# Side-chain replacements in a minibinder against a Treponema YbjN protein

The target is a YbjN domain-containing protein from Treponema, possibly a single domain of it. Its binding site combines helical surface with neighbouring strands and loops, and mixes acidic side chains with hydrophobic ones.

Target sequence: MFLFSVFNAFAEDLQSSNISAKTLLKLLNSDYAGSAIIDEDGDIKIKDDGLSLYVEVDDKRDVLKFYAIWKKSDTISSARLFKILNQWNTDTIFTTVFSYEDCIYLNYFLCTDGGINSDNFNGTLDWLFSIMSGFDEYLEGEDAI

Starting minibinder, 66 residues: SKEELRRKLDAAIDDLDELERIILEYAEEEGISPRRMKHLKKLLARARQRGSPAAAYKAAVATFGV

Computed backbone of the complex, before any changes:
Amino acid sequence: MFLFSVFNAFAEDLQSSNISAKTLLKLLNSDYAGSAIIDEDGDIKIKDDGLSLYVEVDDKRDVLKFYAIWKKSDTISSARLFKILNQWNTDTIFTTVFSYEDCIYLNYFLCTDGGINSDNFNGTLDWLFSIMSGFDEYLEGEDAI
Amino acid sequence: SKEELRRKLDAAIDDLDELERIILEYAEEEGISPRRMKHLKKLLARARQRGSPAAAYKAAVATFGV
């Protein structure tokens, strides 16, 4: 079978049982591999242009949790914060944003029950960093951080 | 405006070249930051590689909330 007709579309597959922080690091393309580490909690931390995204492997539930965290400003009221976060959730796709205690969170969950490949893993990162860059500026513009 | 952007995207929904032009023109008009432009262009490049107008449309949704 000749598979090279799909230029550079060959993706490395991981079965669900083989998904770990270490094996996911090996899936990262050159956009992310140079800045990615496994942190002290065992999560992958990826940095790009001042933004940090974390990937937590939840192998008990066959889920990857992608998340980012901001510290809430000391001056924004809870009522205003809830309103601007709700507006963001209404206007965007993929992610959920919310506040808890003194932080603001962005989360995305990817089901791995059928496994994962490098194209969908790196594609997910591309989408999330695009959304995060907009959210970071939205929060700054609203004085929420 | 976002409503005008949405109308233009909908009119071009099956035209990858036109979607890309509309999206980038809007991004320039809005003066989005270099960081956001970099990520938008990455999503559009992925859409181009796949020949997918739908992926280009979703890049506009992810970037601008249309």

The binder's third helix faces acidic target residues, including D31, D48, D49, D126 and D136, while its fourth lies against target I93, W127 and I131. All structures and outcomes here come from computation, and binding has not been measured.

Every replacement is in the binder. Each mutant is built from and compared with the reference, the leading design at that point, which is initially the starting sequence.

## K42P

Does the K42P mutant lose affinity for the target?

Prediction: Yes, affinity is lost. Binder K42, in helix 3, forms a salt bridge with target D31, and the mutant has no reliable bound structure. Proline removes the charge and tends to disrupt helices, so either effect could be responsible.

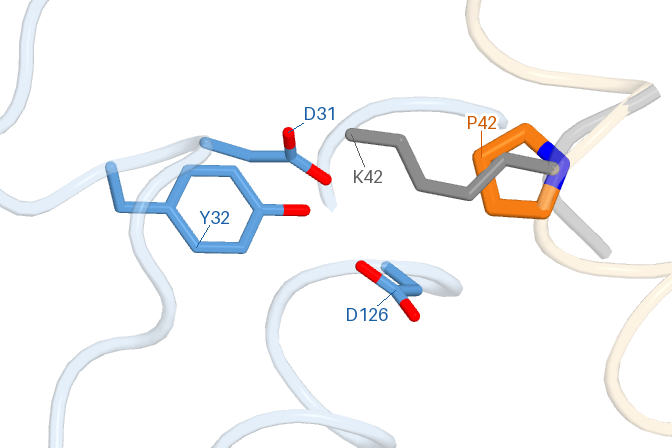
K42P near target D31, Y32 and D126, with the old side chain gray, the new one orange and target residues blue. These views use one predicted model apiece and draw its polar contacts as dashes; the discussion ignores those that don't recur across predictions.

## R35I

Is complex formation favoured or disfavoured by R35I?

Prediction: Neither; formation is essentially unaffected. In helix 3, binder R35 bridges to target D136, hydrogen-bonds to the D49 backbone and rests against D49, L51 and S133. Isoleucine keeps only contact with D49, and binder H39 loses its hydrogen bond to target D48. These interactions appear dispensable here, but the replacement brings no gain and is not kept.

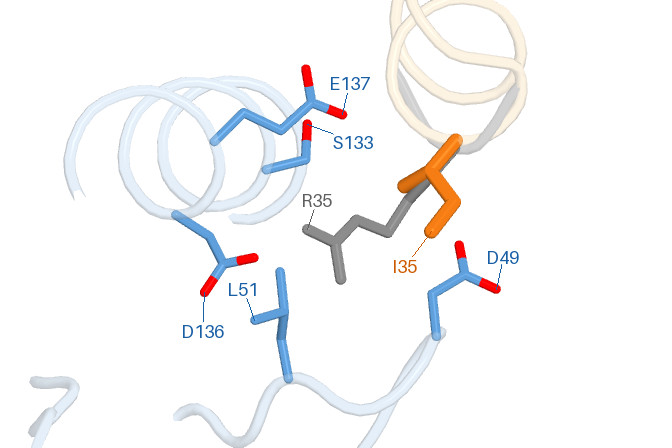
R35I beside target D49, L51, S133 and D136.

## T63I

Is T63I affinity-enhancing, affinity-reducing or neutral?

Prediction: Affinity-reducing. Binder T63, in helix 4, only grazes target S130, yet with isoleucine the complex cannot be modelled with confidence. So marginal a contact does not explain the loss.

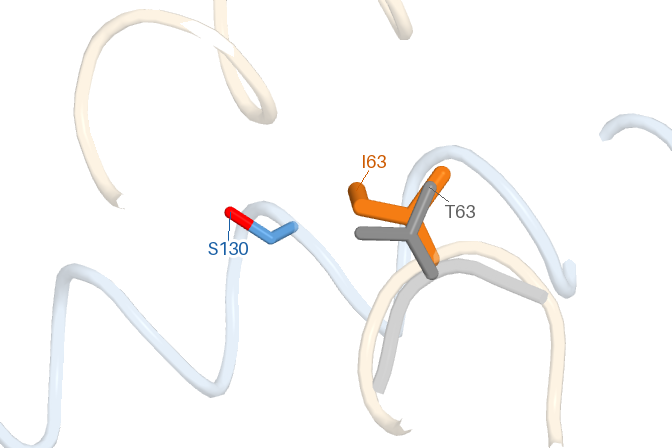
T63I next to target S130.

## R36N

Does the R36N mutant lose affinity?

Prediction: No, affinity is roughly preserved. Binder R36, in helix 3, lies along target S133, G134 and E137, whereas asparagine hydrogen-bonds to S133 and E137. Neighbouring R35 shifts its hydrogen bonding from the target's D49 backbone to S133. The exchange seems to be even, and the reference stands.

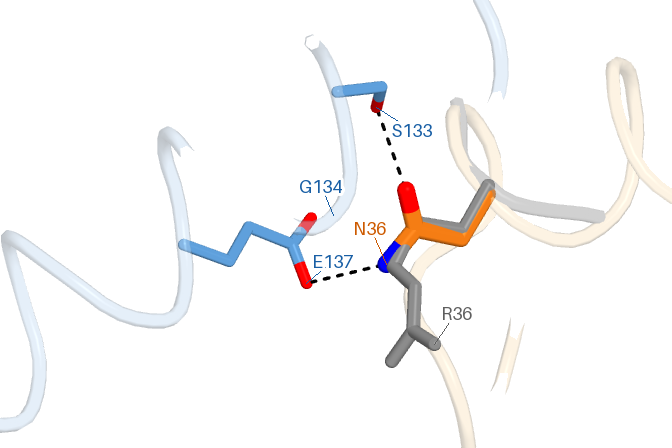
R36N with target S133, G134 and E137.

## K42T

Does K42T favour or disfavour complex formation?

Prediction: It disfavours it. Threonine cannot reproduce lysine's salt bridge to target D31, and no dependable binding arrangement emerges. Together with the proline result, this suggests that position 42 needs a long, positive side chain, although threonine is also a poor helix former.

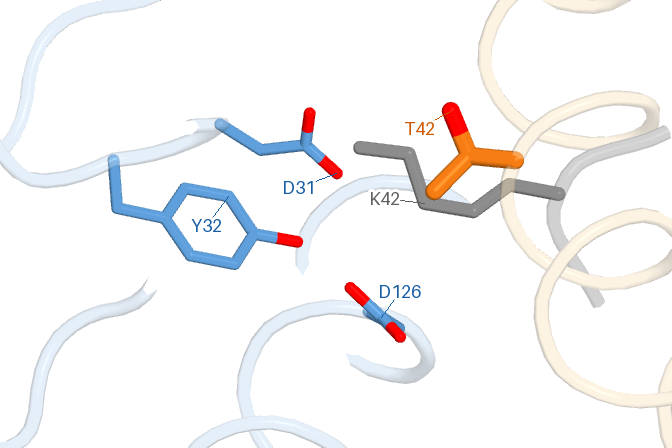
K42T near target D31, Y32 and D126.

## K38S

How does K38S classify: affinity-enhancing, affinity-reducing or neutral?

Prediction: Affinity-reducing. From helix 3, binder K38 forms salt bridges with target D48 and D49. With serine, the binder's placement becomes uncertain, plausibly because a short, neutral side chain leaves this acidic pair without its positive partner.

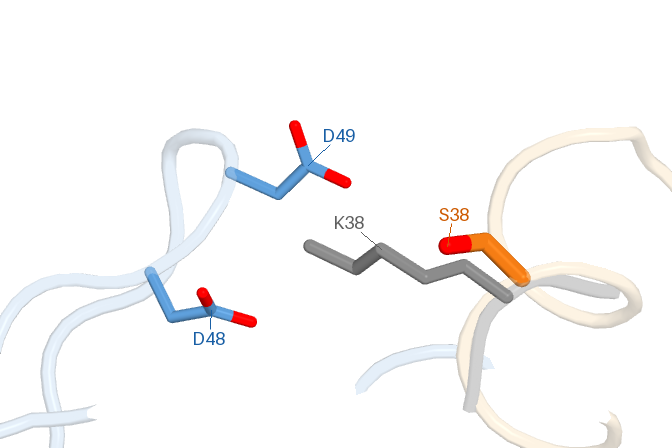
K38S opposite target D48 and D49.

## K42P and A62P

Does the mutant combining K42P and A62P lose affinity?

Prediction: Yes, it does. The replacements affect the binder's salt bridge to target D31 and the helix 4 alanine that sits against target W127 and I131. No trustworthy complex results. A proline in each contact helix is probably disruptive, but K42P is harmful alone, so the effect of A62P cannot be separated.

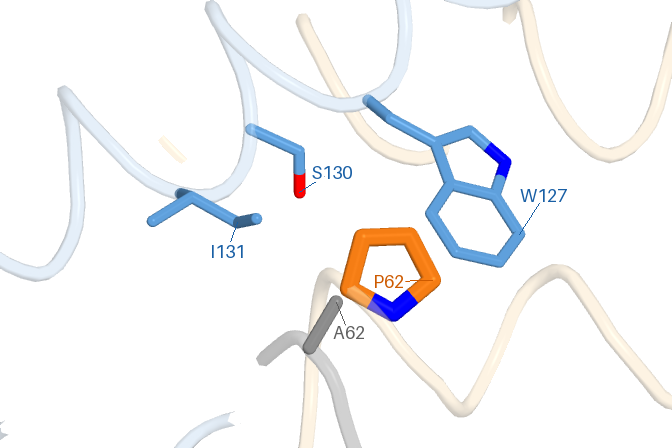
A62P beside target W127, S130 and I131.

## S33R and K38R

Is complex formation favoured or disfavoured by S33R with K38R?

Prediction: Disfavoured. Binder S33, in a loop, hydrogen-bonds to target E137, and K38 pairs with target D48 and D49. Arginines would seem to suit these acids, yet the mutant finds no convincing bound position. Charge alone is apparently insufficient, and either replacement could be responsible.

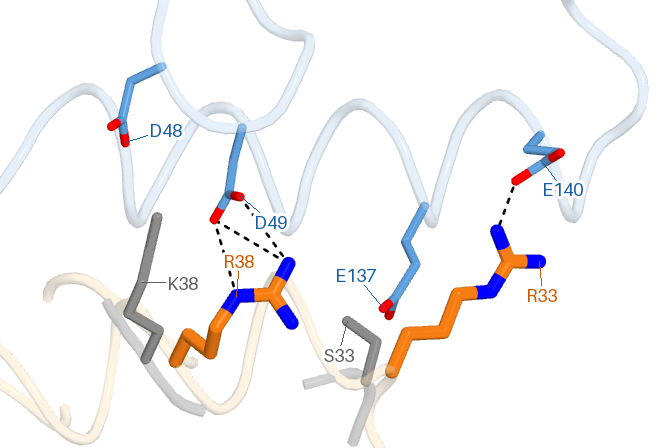
S33R and K38R with target D48, D49, E137 and E140.

## H39L

Is H39L affinity-enhancing, affinity-reducing or neutral?

Prediction: Affinity-reducing. Binder H39, in helix 3, hydrogen-bonds to target D48 and nestles against F129 and S130. Leucine leaves the binding mode unresolved. It offers neither a flat ring nor a polar group, and this partly polar spot may prefer both.

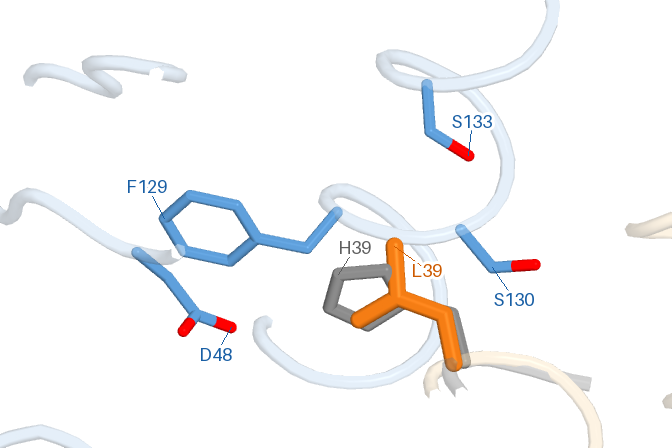
H39L among target D48, F129, S130 and S133.

## S33T

Does the S33T mutant lose affinity?

Prediction: No, affinity stays about the same. Threonine retains the hydroxyl and the hydrogen bond to target E137, and adds some packing against that residue. The extra contact brings no evident benefit, so serine stays.

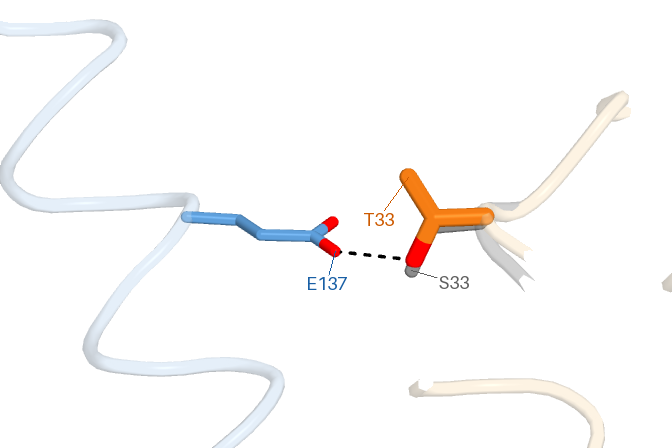
S33T next to target E137.

## A62V

Does A62V favour or disfavour complex formation?

Prediction: It favours it. Like alanine, valine sits against target W127 and I131, and its larger hydrophobic side chain probably fills the space better. Elsewhere, binder K42 gains a hydrogen bond to target Y32, while binder L43 loses contact with target W127 and S130. This mutant becomes the reference.

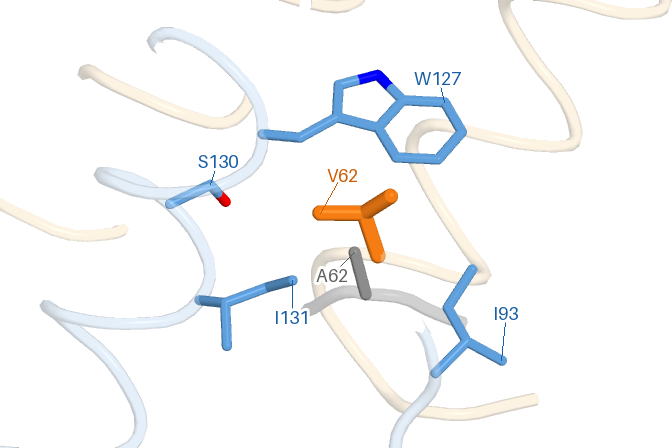
A62V with target I93, W127, S130 and I131.

## Q49E and V62A

Is the pairing of Q49E and V62A affinity-enhancing, affinity-reducing or neutral?

Prediction: Strongly affinity-reducing. Returning to alanine keeps contact with target W127 but gives up I131, consistent with a preference for valine. Binder position 49, in helix 3, has no persistent target contact as glutamine or glutamate. Added negative charge near an acidic site may also contribute, though the contacts do not show this.

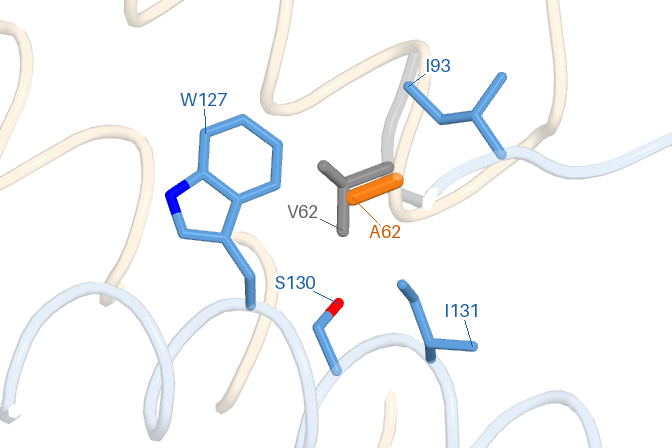
V62A with target I93, W127, S130 and I131.

## R46K and V61N

Does the mutant carrying R46K and V61N lose affinity?

Prediction: No, affinity is largely preserved. In the reference, R46 of helix 3 bridges to target D31 and D126; lysine keeps only D126. In helix 4, V61 rests on target I93, which asparagine scarcely reaches. Binder L43 also loses target D126, but binder K2 gains a hydrogen bond to the target's D91 backbone and K42 settles against target D31. Gains may offset losses, and neither replacement is kept.

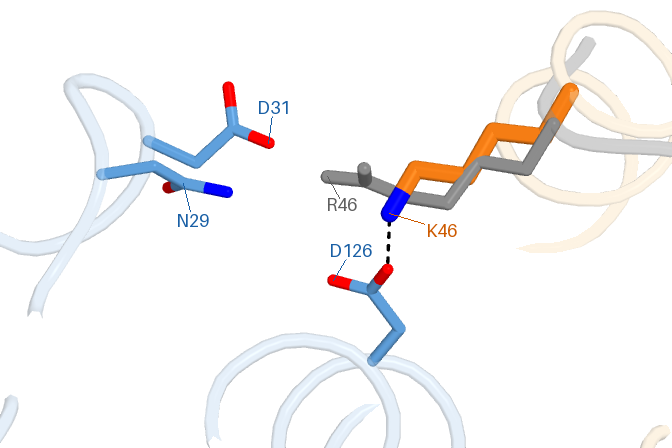
R46K near target N29, D31 and D126.

## K42R and K58L

Is complex formation favoured or disfavoured by K42R with K58L?

Prediction: Favoured. In the reference, K42 bridges to target D31 and D126 and hydrogen-bonds to Y32. Arginine bridges to D31 and D48 instead, while lying against D31 and D126. In helix 4, leucine keeps the contact K58 makes with target W127 and adds F94, a plausible match of hydrophobic side chain to aromatic surface.

Binder L43 regains target W127, R46 meets target G123 and R50 bridges to target D119, while R35 loses a bridge to target E137. Neither replacement can be credited alone, and both enter the reference.

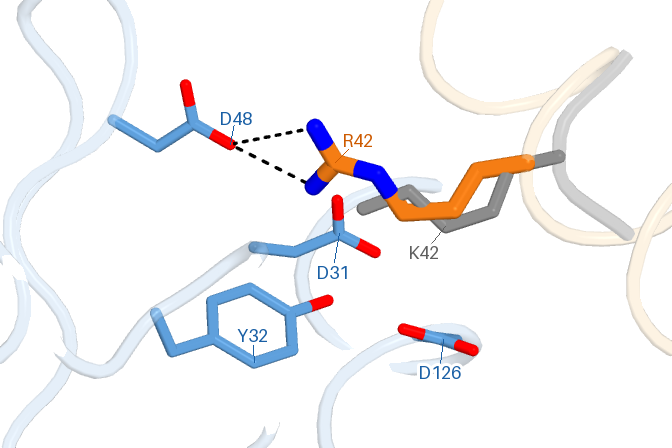
K42R among target D31, Y32, D48 and D126.

## H39Y and L43N

Is the combination of H39Y and L43N affinity-enhancing, affinity-reducing or neutral?

Prediction: Strongly affinity-enhancing. In the reference, H39 contacts target F129 and S130. Tyrosine keeps these, extends to D48, L51 and S133, and hydrogen-bonds to both the side chain and backbone of D48. Its ring and hydroxyl seem to supply what leucine lacks there.

One helical turn along, L43 lies against target D126 and W127. Asparagine gives up W127 but stays against D126 and hydrogen-bonds to its backbone. Binder K38 also gains packing with target D49, and R46 with target N122. The gain belongs to the pair, and this mutant becomes the reference.

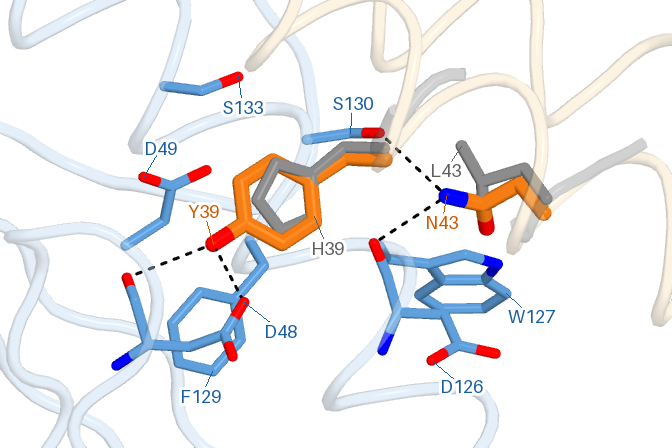
H39Y and L43N with target D48, D126, W127, F129, S130 and S133.

## R35W and R36N

Does the mutant with R35W and R36N lose affinity?

Prediction: Yes, a great deal. Tryptophan spreads over target D49, L51, S133, D136 and E137 and hydrogen-bonds to D49, but lacks arginine's salt bridge to D136. Asparagine swaps packing against target S133 and E137 for a hydrogen bond to S133. Binder K38 loses packing with target D49, and V62 with target W127. Since R36N is neutral in the starting design, tryptophan is the likelier cause, though the background differs.

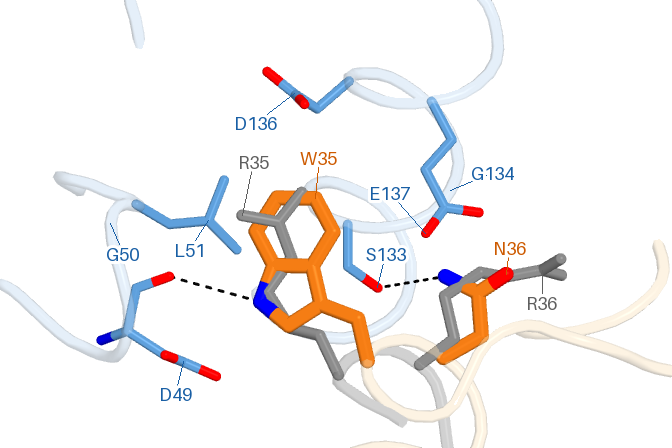
R35W and R36N beside target D49, L51, S133, D136 and E137.

## R35W and Y39W

Do R35W and Y39W together favour or disfavour complex formation?

Prediction: They strongly disfavour it, and no credible bound structure is obtained. The replacements remove the arginine that pairs with target D136 and the tyrosine hydroxyl available to target D48. Both positions adjoin target L51, so tryptophans a turn apart may crowd each other.

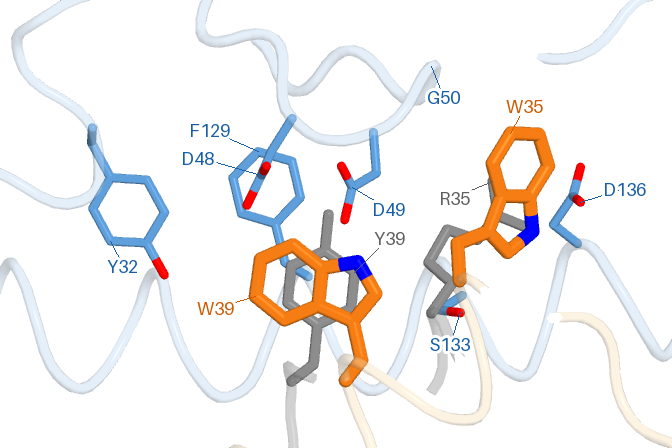
R35W and Y39W near target D48, D49, F129, S133 and D136.

## R35F and R36M

Is R35F with R36M affinity-enhancing, affinity-reducing or neutral?

Prediction: Strongly affinity-reducing. Phenylalanine touches target D49, L51, S133 and E137 but loses the D136 salt bridge and the hydrogen bond to the D49 backbone. Methionine covers target S133 and E137, as arginine does, and adds G134. Binder R46 loses its hydrogen bond to the target's D119 backbone. Trading positive charges for hydrophobic groups probably suits this acidic edge poorly.

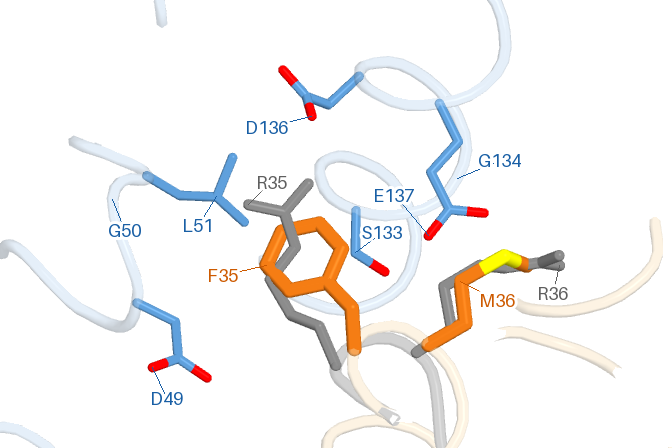
R35F and R36M with target D49, L51, S133, G134 and E137.

## R35Y and K38R

Does the mutant carrying R35Y and K38R lose affinity?

Prediction: Yes, by a wide margin. Tyrosine lies against target D49, L51, S133 and E137, exchanges the D136 salt bridge for a hydrogen bond and loses the bond to the D49 backbone. R38 keeps lysine's bridges to target D48 and D49, and binder R42 gains contact with target Y32. The contacts point toward position 35, but K38R is never tested alone and may contribute.

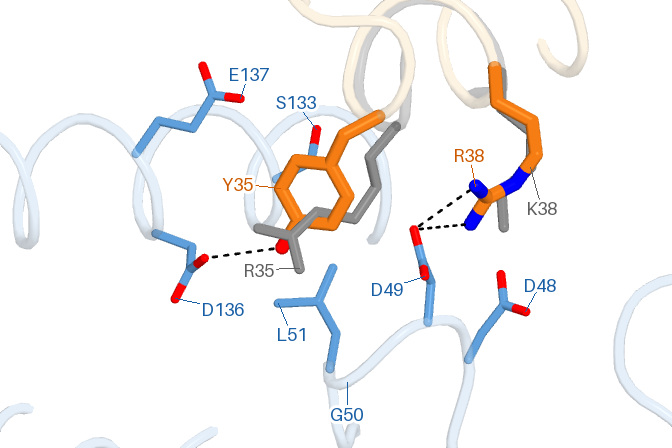
R35Y and K38R beside target D48, D49, L51, D136 and E137.

## What the target asks of a binder

The best design overall carries H39Y, K42R, L43N, K58L and A62V. Its modelled interface is confident, and it is predicted to bind far better than the starting design.

Final sequence: SKEELRRKLDAAIDDLDELERIILEYAEEEGISPRRMKYLKRNLARARQRGSPAAAYLAAVVTFGV

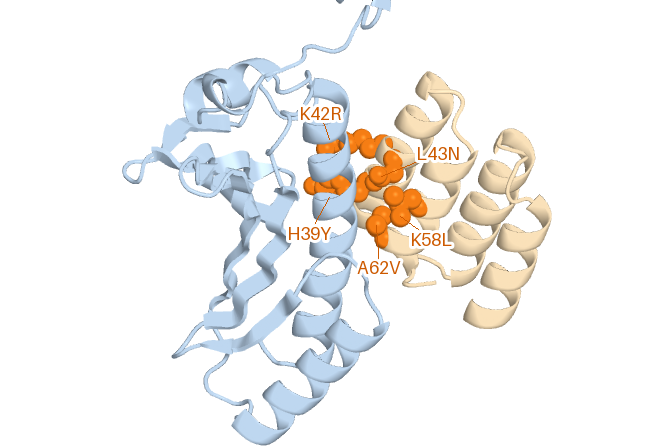
The final complex, with the target pale blue, the binder pale orange and side chains that differ from the start as orange spheres.

Along helix 3, the predictions favour long, positive side chains facing the target's acids: K38 for D48 and D49, R42 for D31 and D48, and arginine or perhaps lysine at 46 for D126. Between them, they favour Y39, which covers target L51 and F129 while hydrogen-bonding to D48, together with N43 against the target's D126 backbone.

On helix 4, they favour moderately sized hydrophobic residues against target F94, W127 and I131. V62 is the only gain shown by a single replacement, and L58 is supported in combination with R42. Positions 33 and 36 are more forgiving, accepting threonine and asparagine respectively in the starting design.

The predictions argue against proline or threonine at 42, serine at 38, leucine at 39 and isoleucine at 63. They also favour keeping R35: isoleucine is tolerated in the starting design, but every mutant with an aromatic ring there fares far worse, always alongside another replacement. Touching more of this target does not by itself improve predicted binding.